The hard part of this site is that it is charged in both directions. Lysines and arginines sit a side chain's length from aspartates and glutamates, with only a small greasy patch and a proline-glutamine turn between them. A binder therefore has to place each charge opposite the right partner and still find something apolar to bury. The target is the DUF6883 domain-containing protein from unclassified Synechococcales, and the binder is an antibody Fv. Everything here is computed, structures and outcomes alike: a structure prediction model's interface score, not a lab assay, says which mutant comes out ahead.

Target: MYLQNAIIEPRKLGGYLLDLDHPQGMGKCIYLMRAGFRPEEPEVLEQAILRLVASVEAVYDGEDSGRFFYSVTGPIYGPLNVVGAKTIWEMNNDEPRLYDFRFVTLKPRQRWK
Starting heavy and light chains: VH: QVQLQESGPGLVAPSQSLSITCTVSGFPLAYFPVNWVRQPPGKGLEWLGMIDYDDDTLYNSALKSRLSISKDNSKSQVFLKMNSLHTDDTARYYCARDYDDAFDYWGQGTTLTVSS VL: DIVLTQSPASLSASVGETVTITCRASGNVRDRLAWYQQKQGKSPQLLVYYATNLADGVPSRFSGSGSGTQYSLKINSLQPEDFGSYYCQHSQTLPYTFGGGTKLEIK

Folding the sequences together gives this model.
Amino acid sequence: MYLQNAIIEPRKLGGYLLDLDHPQGMGKCIYLMRAGFRPEEPEVLEQAILRLVASVEAVYDGEDSGRFFYSVTGPIYGPLNVVGAKTIWEMNNDEPRLYDFRFVTLKPRQRWK
Amino acid sequence: QVQLQESGPGLVAPSQSLSITCTVSGFPLAYFPVNWVRQPPGKGLEWLGMIDYDDDTLYNSALKSRLSISKDNSKSQVFLKMNSLHTDDTARYYCARDYDDAFDYWGQGTTLTVSS
Amino acid sequence: DIVLTQSPASLSASVGETVTITCRASGNVRDRLAWYQQKQGKSPQLLVYYATNLADGVPSRFSGSGSGTQYSLKINSLQPEDFGSYYCQHSQTLPYTFGGGTKLEIK
Repeated sequence: MYLQNAIIEPRKLGGYLLDLDHPQGMGKCIYLMRAGFRPEEPEVLEQAILRLVASVEAVYDGEDSGRFFYSVTGPIYGPLNVVGAKTIWEMNNDEPRLYDFRFVTLKPRQRWK
Repeated sequence: QVQLQESGPGLVAPSQSLSITCTVSGFPLAYFPVNWVRQPPGKGLEWLGMIDYDDDTLYNSALKSRLSISKDNSKSQVFLKMNSLHTDDTARYYCARDYDDAFDYWGQGTTLTVSS
Repeated sequence: DIVLTQSPASLSASVGETVTITCRASGNVRDRLAWYQQKQGKSPQLLVYYATNLADGVPSRFSGSGSGTQYSLKINSLQPEDFGSYYCQHSQTLPYTFGGGTKLEIK
């Protein structure tokens, strides 16, 4: 299954994945900067993650209490380099439904398959 | 229904060790960090540490030499261990889920009393 | 360590009044600030995250504001269930710290 209508909240980009001062995100920021992503251009990272989601089928990755999680693993193409990542997505069951999936986190994967 | 539940020994002597287990349900532990917070009787909240989705741990530096946090994703459990207890460690101990850099679900807490 | 100073430490108010609680940080926390409500004998409950976002299920009479080192929680038209203790907390740098709390009592 390919994830449809997936969103990434802006704070996940500039305030987490591309934030060298975020305690949990700093290592991911360093990793993503190797591919050429920059905090000043969070939309570049957004589009690269959404391209992965459009190009690789999601794997159902768990359910609990009506919450459903999916992973999409593969290449993230940056301005300078390609890096591997596993991206985690939560299915939206809220009303009104403005999106179907929401970005949760990204795990670096130097070797993906 | 996201739930967290702490379980621990209740009463422990000074200089001994504490082990508390946080059992979670309603979310996959592999995708959400879990934090530990304590509250001494009648006092405020103190952050102890956390374990993230990559099993990396972060600790309050004031307690780091005595703390260890670990987890088992397959059992949906997070573990807090604290060595060399003193009476000042008497508190209610909470585990809490981290979502969007805030603690959106908390367990009910378990009380630890350190007394001879 | 970033110290969060809440004021007032306690306050009394009547149902229907509007109150504001402040949280001042000793360093810039870049909106990584949350507010919690704790009723006596209960666990804290998240009200506001990232300075201004209401958590799911929190009534719209609650609002968060501020930036940098100064943040506020406002409660419009107090209800009986709003009495209790309120804490701010930052997640900008380690260690994460909480404010000292504000006890809100019925007048």

Residues marked H: or L: belong to the binder's heavy or light chain, and unmarked ones belong to the target. Numbers run sequentially along each chain, not in an antibody scheme. Each mutant is compared with the template, meaning the best design so far.

The first mutant carries H:proline 28 to leucine and H:methionine 50 to lysine. It is predicted to impair binding. In the template, H:Pro28 (CDR-H1) rests against Phe69 and H:Met50 (CDR-H2) against Gln24. The mutant has no reliable modelled placement, so only the old contacts can guide us. Lysine probably suits the second spot poorly, since it puts a charge where an apolar side chain meets a neutral one.

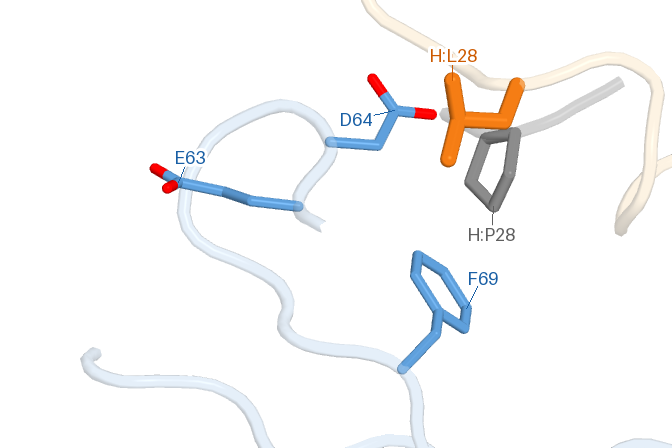
H:proline 28 to leucine near Glu63, Asp64 and Phe69, with the old side chain in gray, the new one in orange and the target in blue. These views use one predicted model apiece and draw its polar contacts as dashes; the description keeps to bonds found in a majority of the models.

Next come H:proline 28 to serine and H:aspartate 101 to serine. Computed binding goes down. H:Pro28 again gives up its place on Phe69, while H:Asp101 (CDR-H3) hydrogen-bonds to His22 and lies against it. Serine offers Phe69 little apolar surface, which may be part of the cost, but the pair can't be separated and the mutant's pose is unreliable.

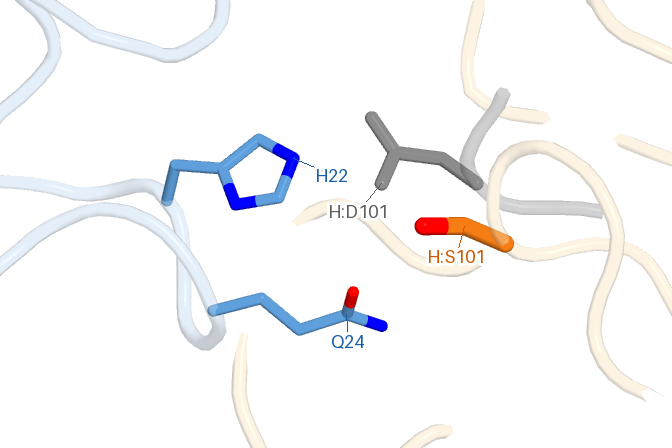
H:aspartate 101 to serine, beside His22 and Gln24.

Another pair is H:tyrosine 53 to phenylalanine and L:glutamine 92 to leucine. This mutant is inferior by the score. H:Tyr53 (CDR-H2) hydrogen-bonds to Tyr16 and lies on Thr105; L:Gln92 (CDR-L3) only grazes Asp21 and Pro23. Phenylalanine keeps the ring but has no hydroxyl, so losing the bond to Tyr16 is a plausible cost. The model doesn't settle on a pose that would confirm it.

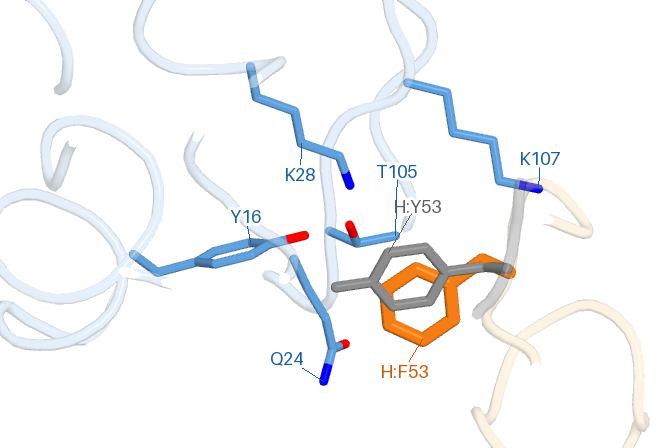
H:tyrosine 53 to phenylalanine, with Tyr16, Gln24, Lys28, Thr105 and Lys107.

Then H:phenylalanine 32 to tryptophan is paired with H:aspartate 54 to serine. The modelled interface deteriorates. H:Phe32 (CDR-H1) covers Phe69, and H:Asp54 (CDR-H2) lies loosely near Lys28 and Lys107. Serine removes a negative charge close to two lysines, a likely handicap, though the bulkier tryptophan could matter as much. Again there is no dependable pose.

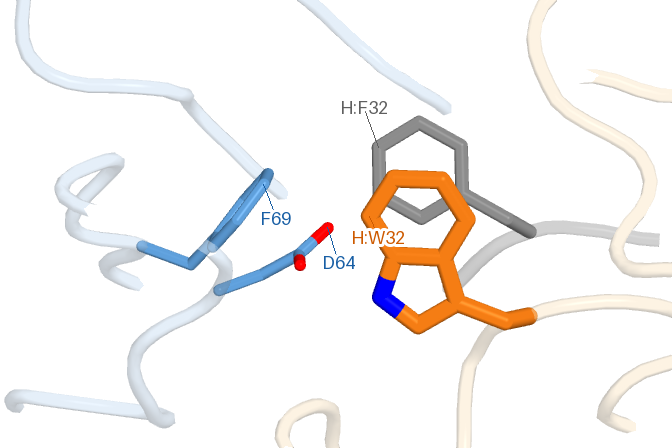
H:phenylalanine 32 to tryptophan, near Asp64 and Phe69.

On the light chain, serine 91 to glycine joins tyrosine 96 to aspartate (L:Ser91 and L:Tyr96, both CDR-L3). The pair is predicted to weaken binding. L:Tyr96 hydrogen-bonds to Gln24, while L:Ser91 makes only slight contact with Pro23. Aspartate replaces an aromatic ring with a small charged group, which probably fits this neutral turn less well, but the mutant's own contacts can't be read with confidence.

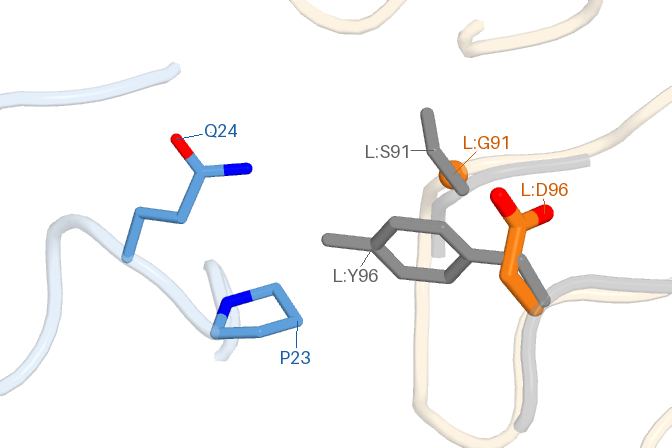
L:tyrosine 96 to aspartate and L:serine 91 to glycine, laid onto the earlier design's pose, with Pro23 and Gln24.

The next mutant combines H:tyrosine 31 to asparagine with L:threonine 93 to serine. It is superior by the score, and by a large margin, so both substitutions enter the template. H:Tyr31 (CDR-H1) hydrogen-bonds to Asp61 and lies on Asp61, Phe69 and Ile88; H:Asn31 hydrogen-bonds to Lys107 instead. L:Ser93 (CDR-L3) just reaches Pro23, which threonine does not. Elsewhere, H:Tyr99 now covers Phe69, H:Val2 meets Asp64 and H:Asp54 forms a salt bridge with Arg109, while H:Tyr53 loses its bond to Tyr16. Perhaps the smaller asparagine leaves H:Tyr99 room at Phe69.

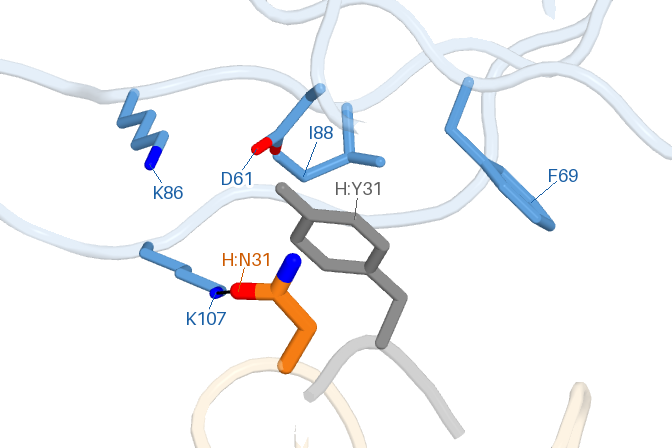
H:tyrosine 31 to asparagine, with Asp61, Phe69, Lys86, Ile88 and Lys107.

On that template, H:alanine 30 to glutamate and H:tyrosine 53 to aspartate go in together. The mutant is predicted to improve binding and becomes the new template. H:Tyr53 had been hydrogen-bonding to Lys28 and lying on Lys107; H:Asp53 makes a salt bridge with Lys28, and neighboring H:Asp54 now does too, giving up Arg109. H:Glu30 (CDR-H1) hydrogen-bonds to Lys107 through its backbone. H:Phe32 loses its packing on Phe69. Added negative charge beside lysines is the likeliest help, though the two substitutions share the credit.

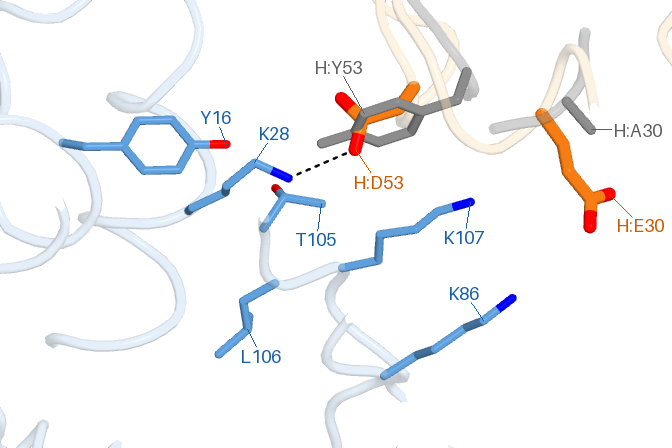
H:tyrosine 53 to aspartate and H:alanine 30 to glutamate, around Tyr16, Lys28, Lys86, Thr105, Leu106 and Lys107.

Now H:aspartate 100 to leucine and H:tyrosine 105 to leucine, both in CDR-H3. Computed binding falls. H:Asp100 has Glu9 as an unfriendly neighbor but forms salt bridges with Arg11 and Lys12; H:Leu100 merely grazes Arg11 and Arg102. H:Tyr105 hydrogen-bonds to Ser65, and H:Leu105 touches nothing steadily. A new salt bridge from H:Glu30 to Lys86 doesn't rescue the score. Leucine can't answer the charges or replace the hydrogen bond, which fits the drop.

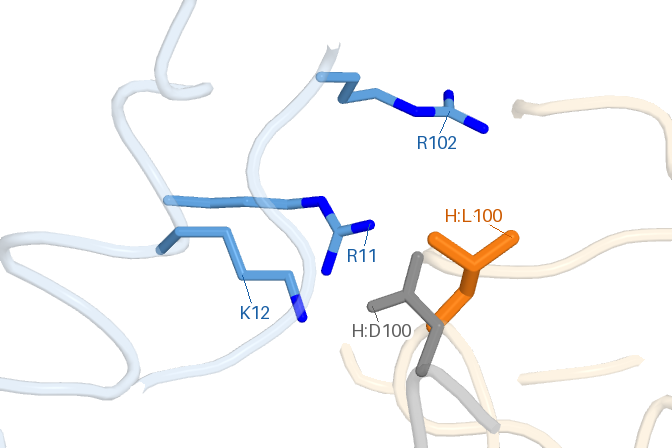
H:aspartate 100 to leucine, with Arg11, Lys12 and Arg102.

H:phenylalanine 32 to aspartate is tried with L:tyrosine 50 to arginine. By prediction, this mutant is far worse than the template. H:Phe32 sits lightly near Asp64 and Phe69, and H:Asp32 has no steady contact. L:Tyr50 (CDR-L2) lies on Arg11; L:Arg50 still does, but with like charge against like. That repulsion, and an acid placed near Asp64, both plausibly hurt. H:Asn31 also loses its bond to Lys107.

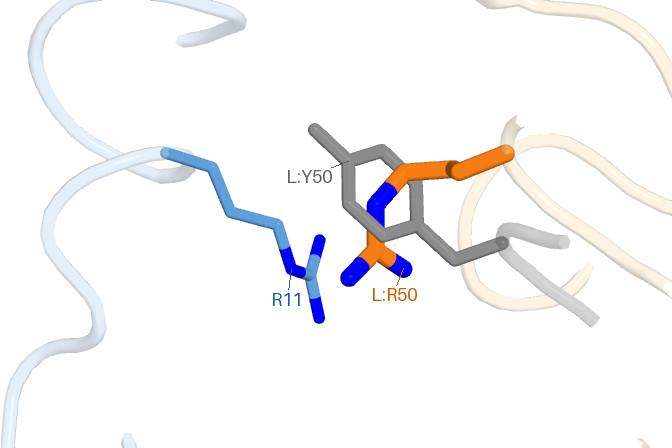
L:tyrosine 50 to arginine, next to Arg11.

H:asparagine 31 to glycine and H:aspartate 53 to tyrosine follow. The modelled interface deteriorates sharply. In the template, H:Asn31 hydrogen-bonds to Asp61 and Lys107 and lies on Ile88, while H:Asp53 holds its salt bridge with Lys28. Glycine has no side chain to bond with and tyrosine no negative charge, so both losses could count. The mutant has no trustworthy pose.

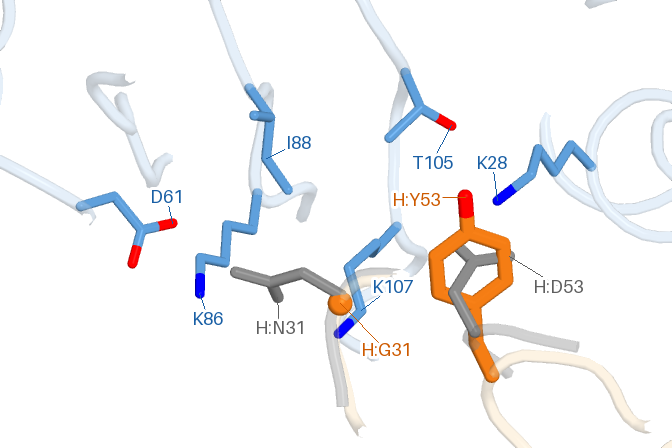
H:aspartate 53 to tyrosine and H:asparagine 31 to glycine, laid onto the earlier design's pose, with Lys28, Asp61, Lys86, Ile88, Thr105 and Lys107.

Further along CDR-H3, H:arginine 97 to threonine meets H:aspartate 104 to tyrosine. The mutant is inferior by the score. H:Arg97 pairs with Asp64 despite being close to Arg67, and H:Asp104 pairs with Arg67. H:Thr97 makes no steady contact, and H:Tyr104 lies on Arg67 without a charge to offer. Two salt bridges disappear, the probable reason, even though H:Phe32 regains Phe69.

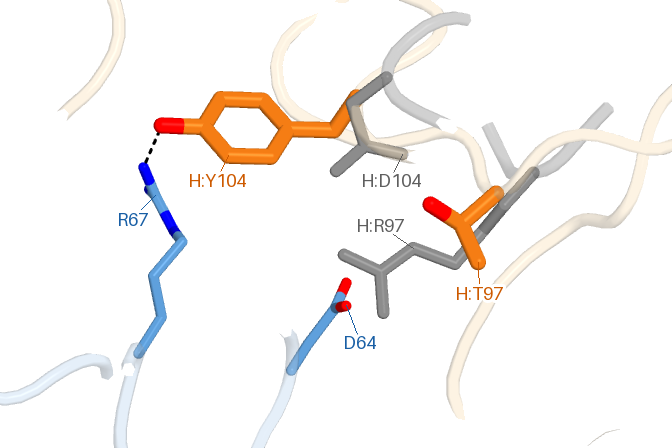
H:arginine 97 to threonine and H:aspartate 104 to tyrosine, by Asp64 and Arg67.

H:aspartate 101 to glycine is combined with L:serine 91 to phenylalanine. Predicted binding drops heavily. H:Asp101 hydrogen-bonds to His22 and Gln24; H:Gly101, with no side chain, only brushes Gln24. L:Phe91 stays as marginal to Pro23 as serine was. Losing those hydrogen bonds may contribute, but H:Tyr99 also leaves Arg67 and Phe69, so the cause is not isolated.

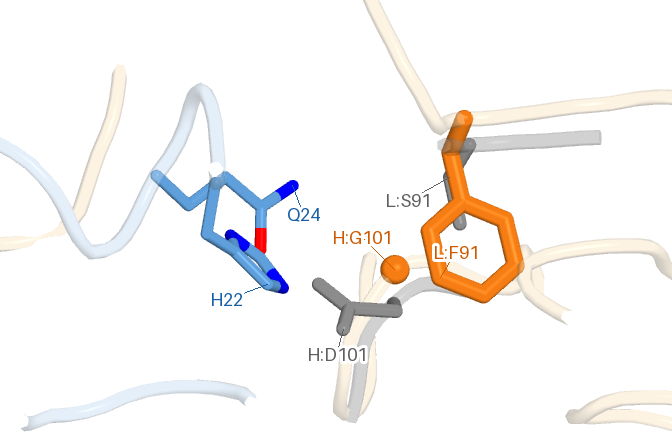
H:aspartate 101 to glycine and L:serine 91 to phenylalanine, with His22 and Gln24.

Positions 32 and 50 return as H:phenylalanine 32 to leucine and L:tyrosine 50 to valine. This mutant is predicted to impair binding. H:Leu32 shifts from the edge of Asp64 and Phe69 to a slight touch on Val104, and L:Val50 still lies on Arg11. Both substitutions remove an aromatic ring, perhaps a loss at either spot. H:Asn31 also drops Lys107, and H:Asp101 drops Gln24.

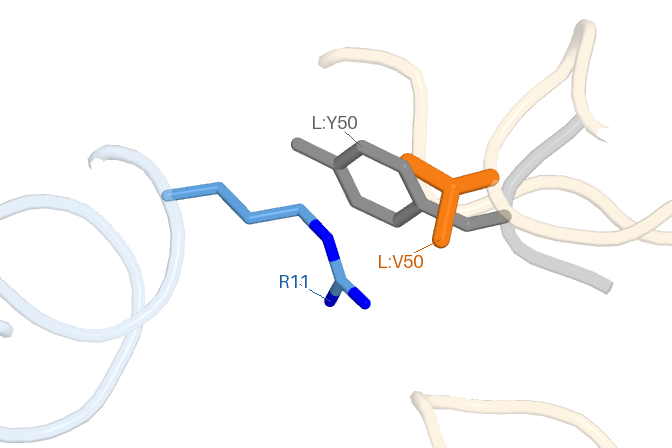
L:tyrosine 50 to valine, against Arg11.

H:proline 33 to glycine (CDR-H1) and H:threonine 57 to glutamate (CDR-H2) are next. Computed binding goes up, and both are carried into the template. Contacts explain little here: H:Pro33 barely reaches Gln24, H:Gly33 reaches nothing, and position 57 is clear of the target before and after. The one listed gain is H:Phe32 settling back onto Phe69, so any effect is probably indirect.

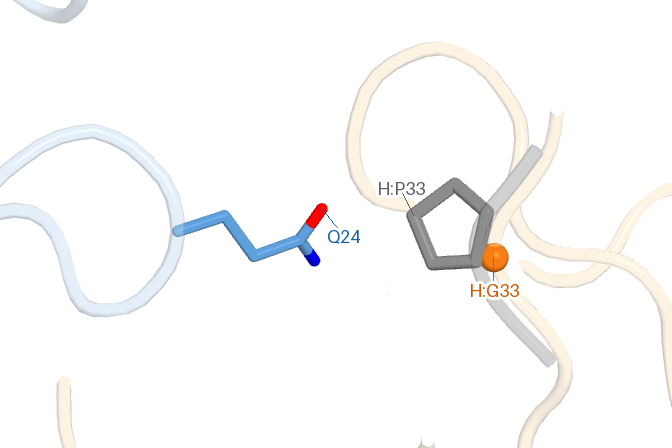
H:proline 33 to glycine, near Gln24.

H:aspartate 101 to serine reappears, now with L:arginine 30 to histidine. The score is essentially unchanged, so the template stays. H:Asp101 bonds to His22, H:Ser101 to Gln24: one hydrogen bond for another. L:Arg30 (CDR-L1) gives up its salt bridge with Asp19, and L:His30 finds no steady contact. That loss may be offset by H:Asp100 no longer crowding Glu9.

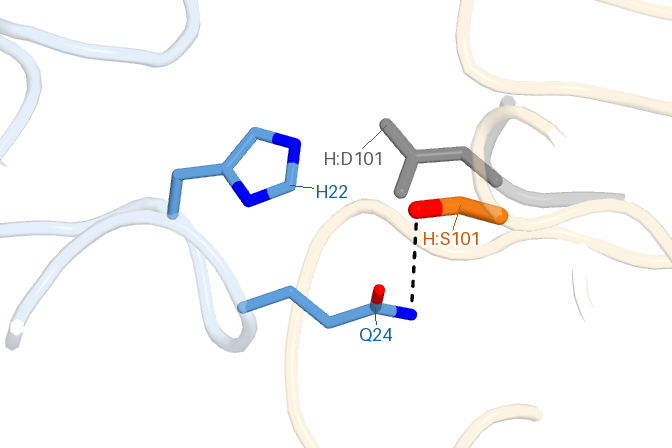
H:aspartate 101 to serine, with His22 and Gln24.

With H:glycine 26 to arginine and H:arginine 97 to tyrosine, the mutant is again about level with the template, which is kept. Position 26 (CDR-H1) stays at the fringe of Glu63 and Asp64. H:Tyr97 swaps the salt bridge with Asp64 for a hydrogen bond and no longer puts a positive charge near Arg67, a trade that may roughly balance. L:Asp56 loses its salt bridge with Arg67.

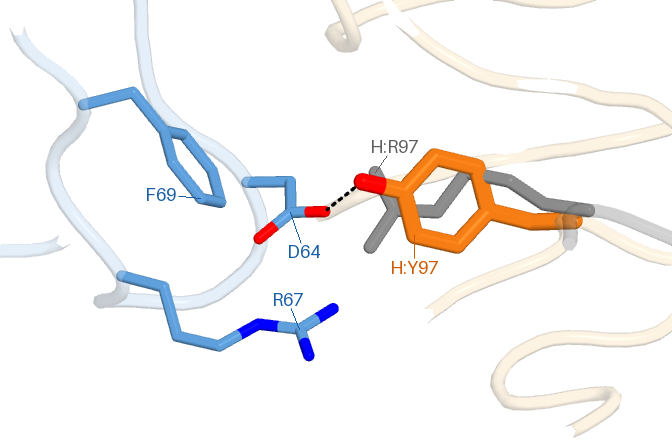
H:arginine 97 to tyrosine, with Asp64, Arg67 and Phe69.

Finally, H:asparagine 31 to histidine accompanies H:arginine 97 to asparagine. The pair is predicted to weaken binding, and the template stands. H:His31 actually gains contacts, bonding to Asp61 and Lys107 and lying on Asp61, Ile88 and Lys107. H:Asn97, however, only skims Asp64. Losing that salt bridge is the likelier cost, and L:Asp56 parts from Arg67 as well.

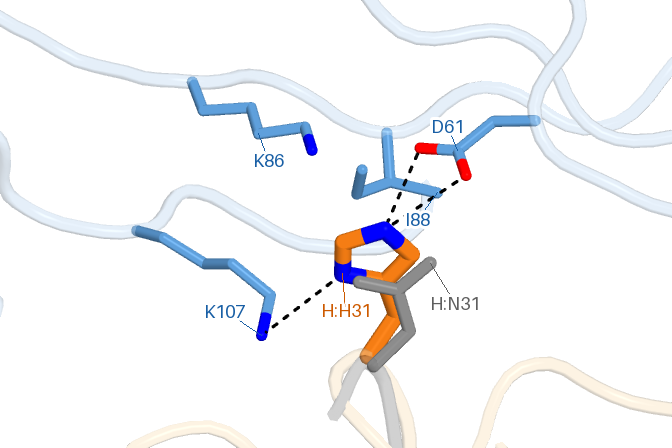
H:asparagine 31 to histidine, with Asp61, Lys86, Ile88 and Lys107.

The best design is therefore the one that gained H:Gly33 and H:Glu57, on top of H:Asn31, L:Ser93, H:Glu30 and H:Asp53. It is predicted to be far better than the start.

Final heavy and light chains: VH: QVQLQESGPGLVAPSQSLSITCTVSGFPLENFGVNWVRQPPGKGLEWLGMIDDDDDELYNSALKSRLSISKDNSKSQVFLKMNSLHTDDTARYYCARDYDDAFDYWGQGTTLTVSS VL: DIVLTQSPASLSASVGETVTITCRASGNVRDRLAWYQQKQGKSPQLLVYYATNLADGVPSRFSGSGSGTQYSLKINSLQPEDFGSYYCQHSQSLPYTFGGGTKLEIK

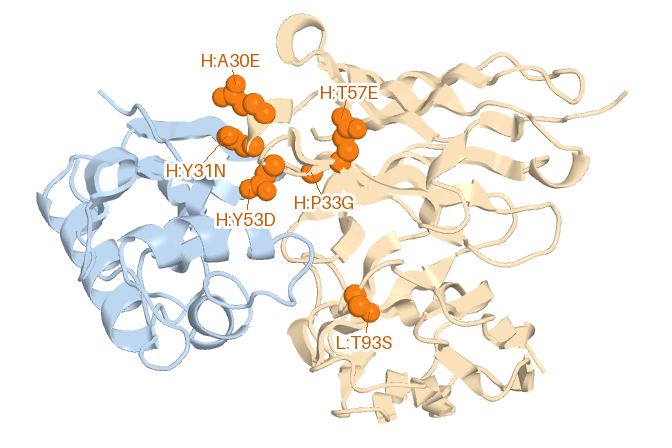
The whole final complex, target in pale blue and binder in pale orange, with the side chains that differ from the start as orange spheres.

So what does this target want? The predictions favor charge matching first. Use acids at H:53 and H:54 for Lys28, at H:100 for Arg11 and Lys12, and at H:104 for Arg67. Facing Asp64, H:97 wants arginine or perhaps tyrosine; the mutants with threonine or asparagine there lose ground. L:Arg30 and L:Arg32 reach Asp19, though histidine at L:30 costs nothing overall in its one pairing.

Next, keep aromatic rings where they cover something: H:Phe32 and H:Tyr99 on Phe69, L:Tyr50 on Arg11. Every mutant changing H:32 scores worse, always with a second substitution. Around Pro23 and Gln24, the predictions favor H:Met50, H:Leu58, L:Leu94 and L:Tyr96, with a hydrogen-bonding side chain at H:101, where serine may do. At H:31, asparagine is the best choice seen so far.

Avoid arginine against Arg11, leucine in place of a paired acid, and glycine where a side chain holds a hydrogen bond. Since substitutions came in pairs, treat each single-position lesson as a lead to test.